The target is the TnpV protein from Pseudonocardia.

Target sequence: MNRYGRQAMQHWQTYLPNRYAQITNPQQHFTTLGNEVQDEIETLAADRANQEGPAGTYLDQVGRLNRIQAQAEEQVLAERVLLPPEADDPTPAEPHR

Starting binder sequence: SLRDEIRAFYRENTRLAIRKAAGGAGPGATEADLGPEHQEFLAYIRREYESVMLAPEPDLDALEDVMRKLKNQFSIILNA

Backbone model:
């Protein structure tokens, strides 16, 4: 399990306990999710780098690619890993049946 | 292993980068034949590689991170 899978498992256990409890095989689930997250980050960063094109010196381009990587990581983690906590408020907005 | 893969990747891409930066000076070109900006950049890549690969037991996250950095940095020079 890569770092993204470990991070996702910890986030689910802490903030999404009902979703976590529904997972039949958590080890396999988060290993698969972590690998998908890694591949999505790499794909998004590569696509973004190709769209922006090169600029400046070689070292300037290292800085650019590092920023693109960090932004891609932040975006994919927000979408796939750092999901909003489950609601635990016992007073729902509307008691309808 | 991942460490063996990183070492092989670094060695092959260093060779390809020297050949690309030498601008067709032939297969005998060395790093010393390159202009200063290429030598500086190859030295930068080497420092990144050595900071992880010369450590006695780098963890898996460090190995994955350096492999990603090497891929990005070599792509800058190989695609220039």
């Amino acid at each position: 399990m890569n770092r993204y899978g470990r991070q996702a498992m910890q986030h689910w256990q802490t903030y999404l306990p009902n979703r976590y409890a529904q997972i039949t095989n958590p080890q396999q689930h988060f290993t698969t999710l972590g690998n998908e997250v890694q591949d999505e980050i790499e794909t998004l960063a590569a696509d973004r780098a190709n769209q922006e094109g090169p600029a400046g010196t070689y070292l300037d381009q290292v800085g650019r690619l590092n920023r693109i990587q960090a932004q891609a990581e932040e975006q994919v983690l927000a979408e796939r890993v750092l999901l909003p906590p489950e609601a635990d408020d016992p007073t729902p907005a509307e008691p309808h049946r | 292993s991942l460490r063996d893969e990183i070492r092989a990747f670094y060695r092959e891409n260093t060779r390809l980068a020297i050949r690309k930066a030498a601008g067709g000076a032939g297969p005998g070109a060395t790093e010393a034949d390159l202009g200063p900006e290429h030598q500086e950049f190859l030295a930068y890549i080497r420092r990144e590689y050595e900071s992880v690969m010369l450590a006695p037991e780098p963890d898996l996250d460090a190995l994955e991170d350096v492999m990603r950095k090497l891929k990005n940095q070599f792509s800058i020079i190989l695609n220039a």

All structures and changes in binding described here are computed predictions, not measurements.

Q: What do the binder edits H38D and N72Q together do to predicted affinity for the target?

A: They raise it. On binder helix 2, D38 keeps the hydrogen bond that histidine makes to target Y58, though it no longer rests against that residue. On helix 3, N72 only grazes target L65 and Q69, whereas the longer Q72 settles against L65. The added reach may help, but neither edit is tested alone. Both enter the working design.

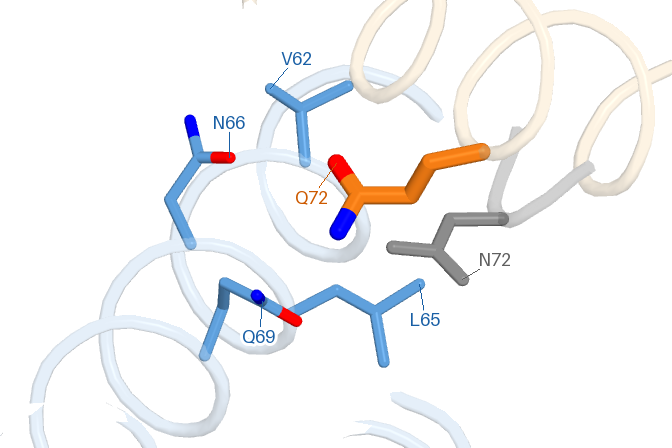
N72Q near target V62, L65, N66 and Q69, with the old side chain gray, the new one orange and target residues blue. Throughout, dashed lines are the polar contacts of just the one model drawn; a bond that most other predictions lack is treated as absent in the text.

Q: Is the variant with F41A and L60E predicted to hold the target more tightly?

A: Seemingly not; its grip loosens greatly. F41 on helix 2 spans target Y58, L59 and V62, while alanine reaches only Y58. L60 on helix 3 leans on target R6, but glutamate finds no lasting partner. Binder Y44 and I45 now meet target Y58, yet binder D38 and A80 let go of it, and binder E64 loses its hydrogen bond to the target R3 backbone. Either edit could be responsible, and both are dropped.

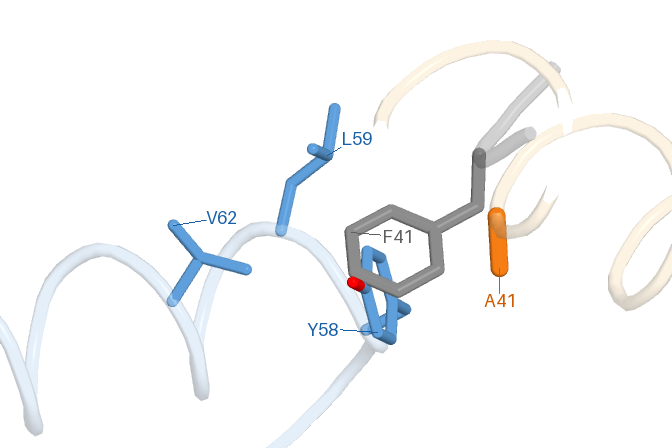
F41A beside target Y58, L59 and V62.

Q: If the R68W variant were built, would it be expected to beat the working design at binding?

A: Probably not; it would fall short. R68 on helix 3 lies against target Q69. Tryptophan instead meets target Y4, Q38 and I41, hydrogen bonding to Y4, and the binder shifts. Binder D61 and D65 gain polar contacts near the target's N-terminus, but binder F41 leaves target Y58, L59 and V62. The bulky ring appears to win its contacts at the expense of that hydrophobic patch, and R68 stays.

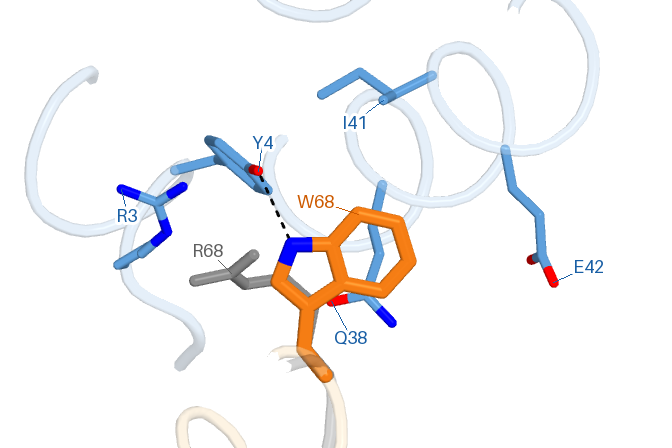
R68W with target R3, Y4, Q38, I41 and E42, the old binder laid onto the new pose.

Q: True or false: relative to the working design, D61E with I77V is predicted to favor binding.

A: False; the pair strongly disfavors it. On helix 3, D61 forms a salt bridge with target R6 and I77 touches target Y58. The edits lengthen the acid and shorten the hydrophobic side chain. The variant cannot be placed reliably on the target, so there are no new contacts to explain the loss. Neither edit is kept.

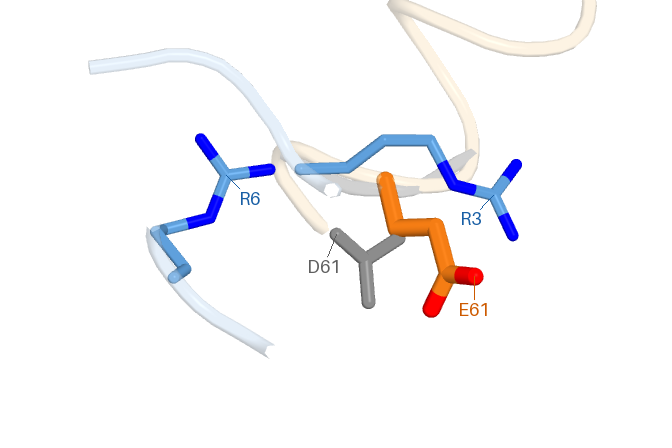
D61E near target R3 and R6, the variant laid onto the earlier design's pose.

Q: Do E37H and D61F make the modelled binder stickier to the target?

A: No, less sticky. Position 37 on helix 2 only brushes target Y58 with either side chain. At position 61, the salt bridge to target R6 gives way to a phenyl ring lying against target R3. Losing the charge pair is a plausible cause, although the edits are not separated. Both are discarded.

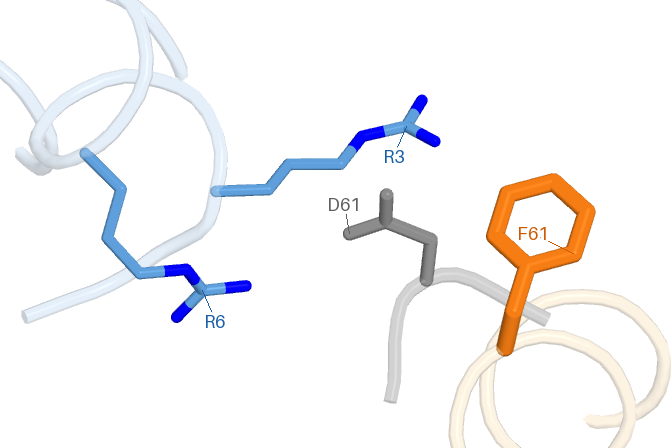
D61F beside target R3 and R6.

Q: Does the variant with D38S and L60M represent an improvement in predicted binding?

A: No, a large regression. In the working design, D38 hydrogen bonds to target Y58 and L60 rests on target R6. Serine has less reach and methionine is more flexible, but with no trustworthy model of this complex, the cause remains open. The working design is unchanged.

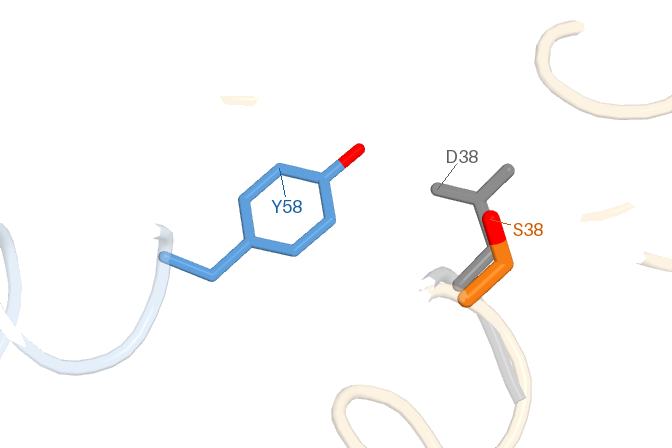
D38S near target Y58, the variant laid onto the earlier design's pose.

Q: What do E37I and E64W do to computed affinity?

A: They lower it sharply. Binder E37 only skims target Y58, but E64 on helix 3 hydrogen bonds to the target R3 backbone and forms a salt bridge with target R6. Tryptophan has no carboxylate to do that job, which may matter, though the variant's placement is too uncertain to tell. Neither edit goes forward.

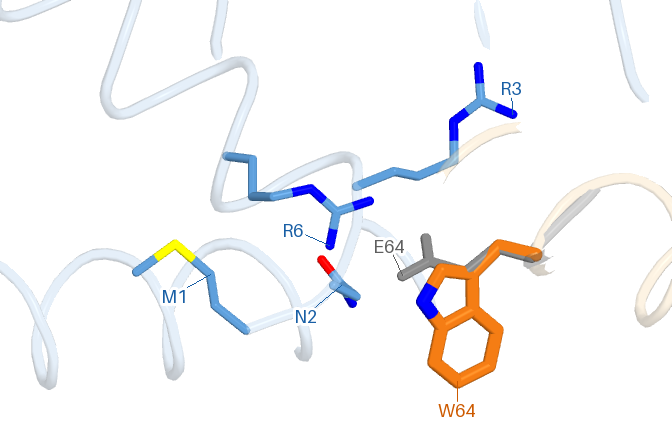
E64W near target M1, N2, R3 and R6, the variant laid onto the earlier design's pose.

Q: Is the F41L variant expected to hold on to the target more tightly?

A: Seemingly yes. Leucine keeps the contact with target Y58 and gives up those with L59 and V62. Meanwhile binder E40 meets target L59, binder Q73 meets target V62, and binder D38 loses its hydrogen bond to target Y58. Alanine here also touches only Y58, so that narrower reach cannot by itself explain the earlier loss. Leucine may supply enough hydrophobic bulk while letting other residues settle closer. F41L joins the working design.

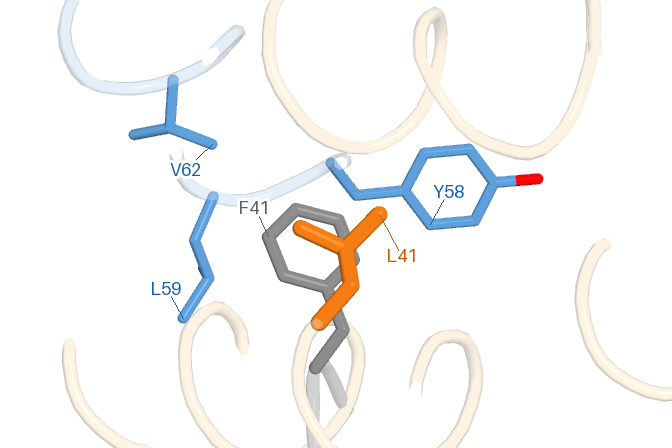
F41L beside target Y58, L59 and V62.

Q: Assuming the Y44L variant were built, would it outdo the working design at binding?

A: Probably not; it is predicted to fall far short. Y44 on helix 2 covers target L59 and V62, whereas leucine reaches only V62. Binder E64 also loses its contact with target N2. The broad aromatic ring seems needed to bridge the two hydrophobic side chains, and Y44 remains.

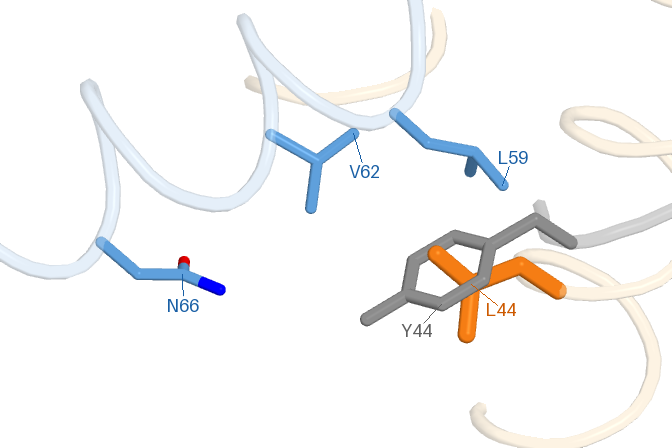
Y44L beside target L59, V62 and N66.

Q: True or false: A21K with Y44L would be expected to favor binding over the working design.

A: False; together they would heavily disfavor it. A21 on helix 1 has no stable target contact, and lysine only grazes target Y58. L44 again holds target V62 without L59. Binder D38 regains its hydrogen bond to target Y58, but that apparently cannot offset the missing ring. The variant is set aside.

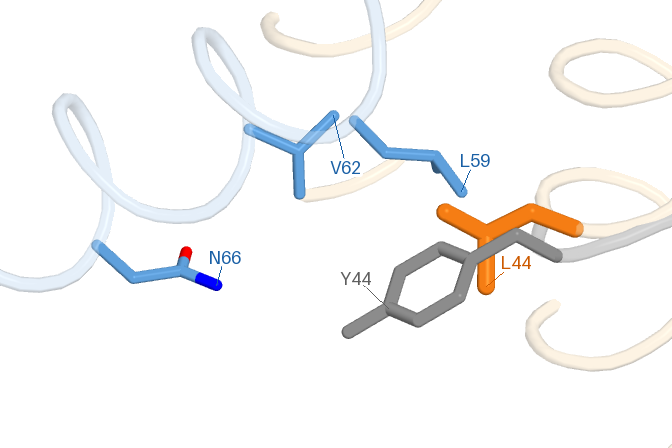
Y44L in this paired variant, with target L59, V62 and N66.

Q: Does D59N make the binder stickier in the prediction?

A: No, about equally sticky. Binder position 59 lies in a loop, where neither aspartate nor its neutral amide makes a lasting target contact. The charge seems to matter little here, and the edit is not adopted.

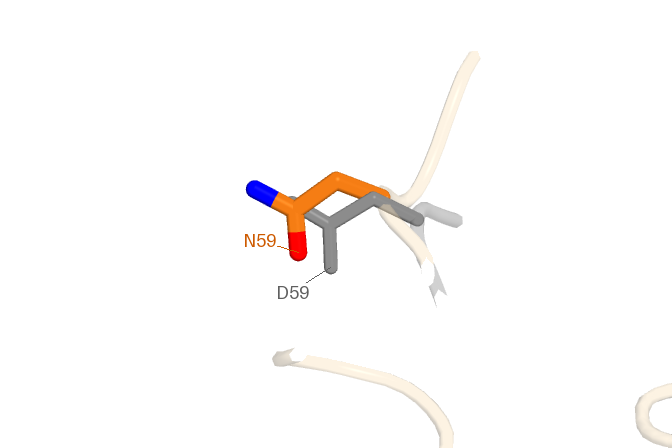
D59N, with no target residue close enough to draw.

Q: Is the variant with A8R and L16E an improvement in computed binding?

A: No; binding is neither better nor worse. Both positions lie on helix 1 and have no steady hold on the target before or after, so the new charges presumably find no partner there. Neither is retained.

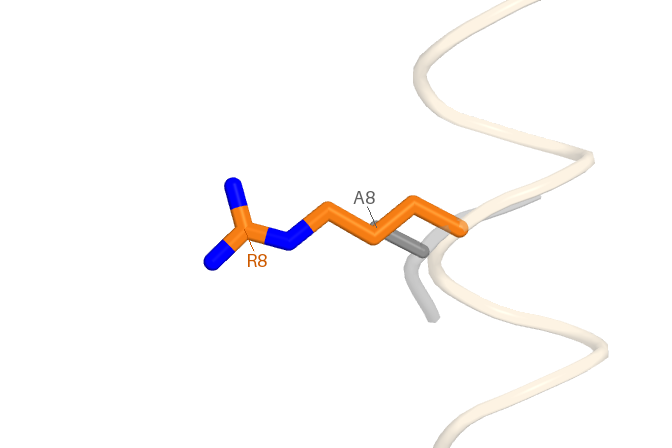
A8R in this paired variant, with no target residue near enough to show.

Q: What does A8R alone do to predicted affinity?

A: It leaves it essentially unchanged. Even the long arginine makes no persistent target contact. This suggests that the previous result does not hide two opposing effects. The working design keeps A8.

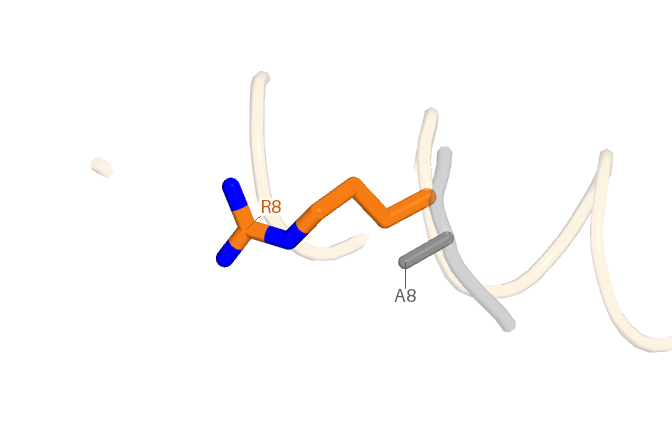
A8R, with no target residue within drawing range.

Q: Does the modelled variant with A21K and Q73Y grip the target more tightly?

A: Seemingly yes. Q73 on helix 3 touches target V62. Tyrosine keeps that contact, extends onto target N66 and hydrogen bonds to it, as suits a hydroxyl-bearing ring on a partly polar surface. Binder K21 only brushes target Y58, binder D38 recovers its hydrogen bond to that residue, and binder Q72 leaves target L65. The contacts point toward the tyrosine, but no variant isolates it. Both edits enter the working design.

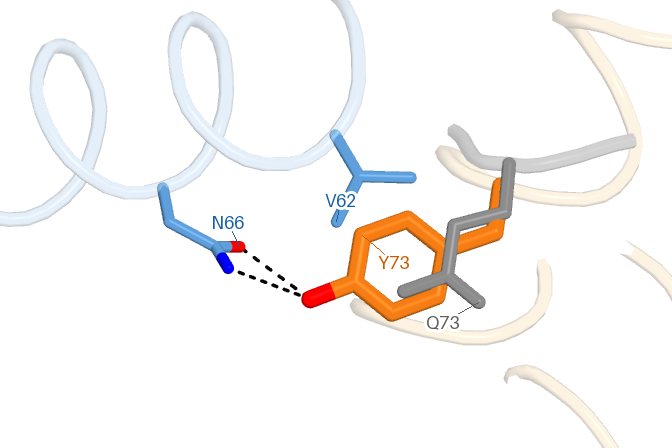
Q73Y beside target V62 and N66.

Q: If built, would the E37Q variant bind better than the working design?

A: Probably not; they are predicted to be about even. By now, binder E37 lies against target T57 and Y58 and hydrogen bonds to the Y58 backbone. Glutamine retains only the packing against Y58, suggesting that the other contacts add little. E37 stays.

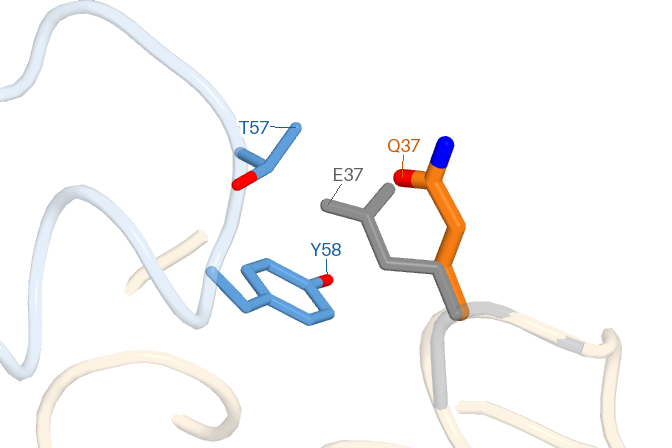
E37Q beside target T57 and Y58.

Q: True or false: relative to the working design, E64L favors predicted binding.

A: False; it disfavors it. Binder E64 touches target N2, hydrogen bonds to the R3 backbone and pairs with the charge of R6. Leucine keeps none of this, and binder L60 also slips off target R6. This polar, positively charged site appears to call for an acid, so the edit is dropped.

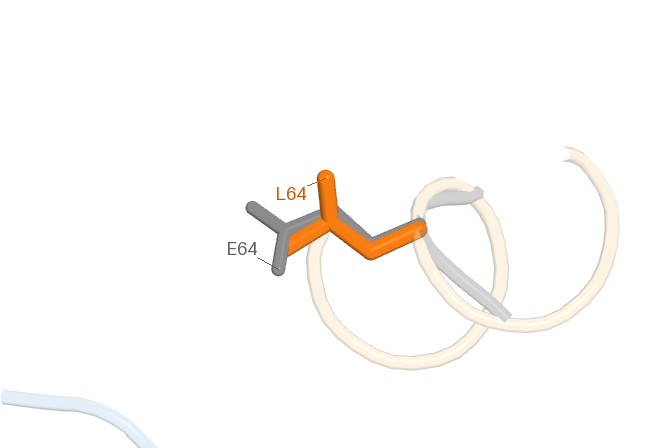
E64L, the old binder laid onto the new pose, with no target residue close enough to draw.

Q: Are E37K and D38E expected to make the binder stickier?

A: No, about equally sticky. K37 still touches target Y58 but loses target T57 and the backbone hydrogen bond. The longer E38 preserves its own hydrogen bond to Y58 and adds packing there. The edits may offset each other, or both may simply be tolerated. Neither is carried forward.

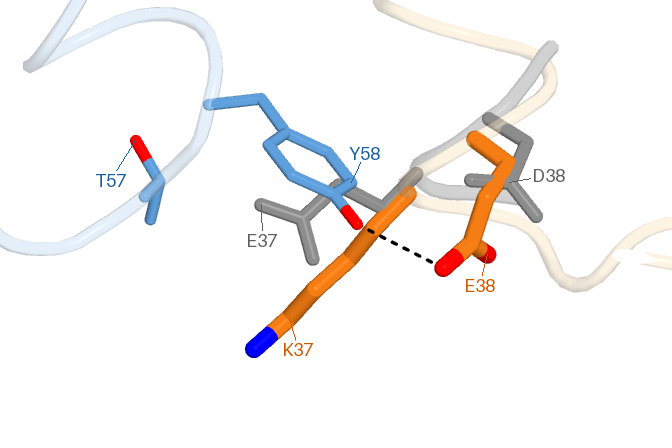
E37K and D38E beside target T57 and Y58.

Q: Does the variant with E64W and Y73E improve predicted binding?

A: No, it is a large regression. W64 makes none of glutamate's contacts with target N2, R3 and R6, and binder L60 again parts from target R6. Glutamate at binder position 73 keeps target V62 but loses N66. Two separate patches thus lose contacts, and both probably contribute. The working design stands.

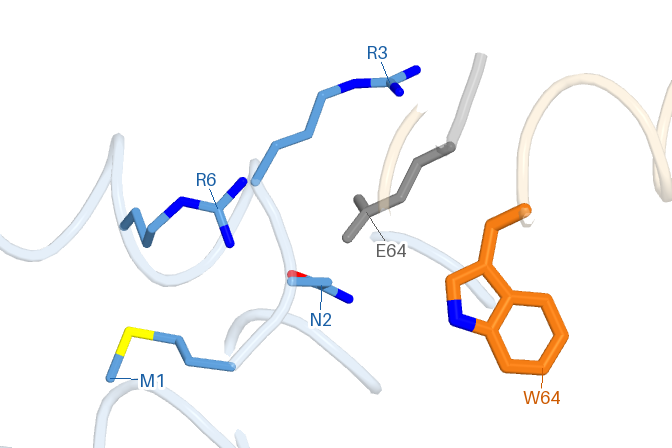
E64W beside target M1, N2, R3 and R6.

Q: What does R68K do to modelled affinity?

A: It lowers it. Lysine keeps arginine's contact with target Q69 and adds a hydrogen bond to target Y4 and a salt bridge with target E73. It also brings its positive charge close to target R3. Repulsion may outweigh the gains, though the contacts alone do not settle this. R68 is retained.

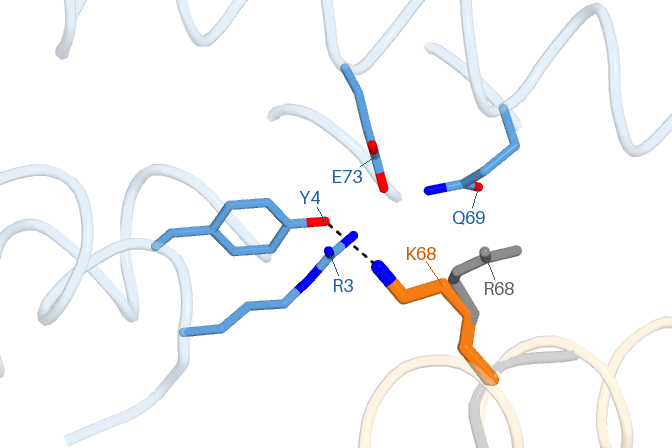
R68K beside target R3, Y4, Q69 and E73.

The best design overall carries A21K, H38D, F41L, N72Q and Q73Y. It is predicted to bind far better than the starting design, and its interface is modelled with confidence.

Final binder sequence: SLRDEIRAFYRENTRLAIRKKAGGAGPGATEADLGPEDQELLAYIRREYESVMLAPEPDLDALEDVMRKLKQYFSIILNA

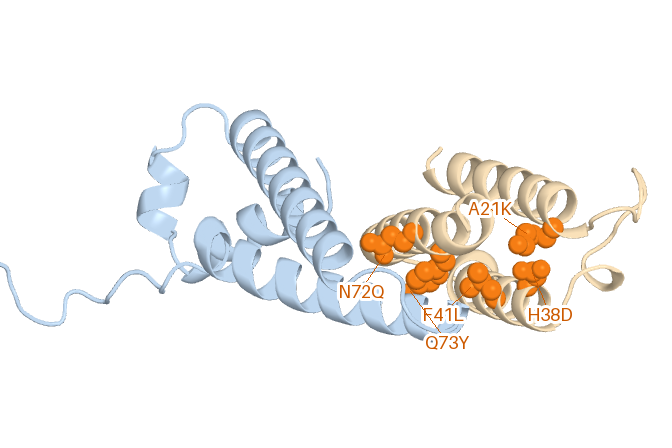
The whole final complex, with the target pale blue, the binder pale orange and side chains that differ from the start as orange spheres.

The predictions favor a binder that covers two different surfaces. The first is the largely hydrophobic patch around target Y58, L59, V62 and L65. Here they favor tyrosine at binder position 44 and leucine over phenylalanine at 41, with binder I76 spanning target Y58, Q61, V62 and L65. Binder E37, D38, E40 and A80 add contacts around this patch, and positions 37 and 38 tolerate some polar replacements. Binder Y73 and Q72, each introduced in a favorable pair of edits, hydrogen bond to target N66 and Q69 respectively.

The second surface is the target's positively charged N-terminus, where R3 and R6 are met by the binder acids D61, E64 and D65, with binder L60 alongside. The predictions argue against hydrophobic replacements for the acids at binder positions 61 and 64, most directly at 64, against leucine at 44, and against tryptophan or lysine in place of binder R68. Even conservative pairs such as D61E with I77V can be costly, while the charge changes tried away from the interface, at binder positions 8, 16 and 59, leave predicted binding about the same.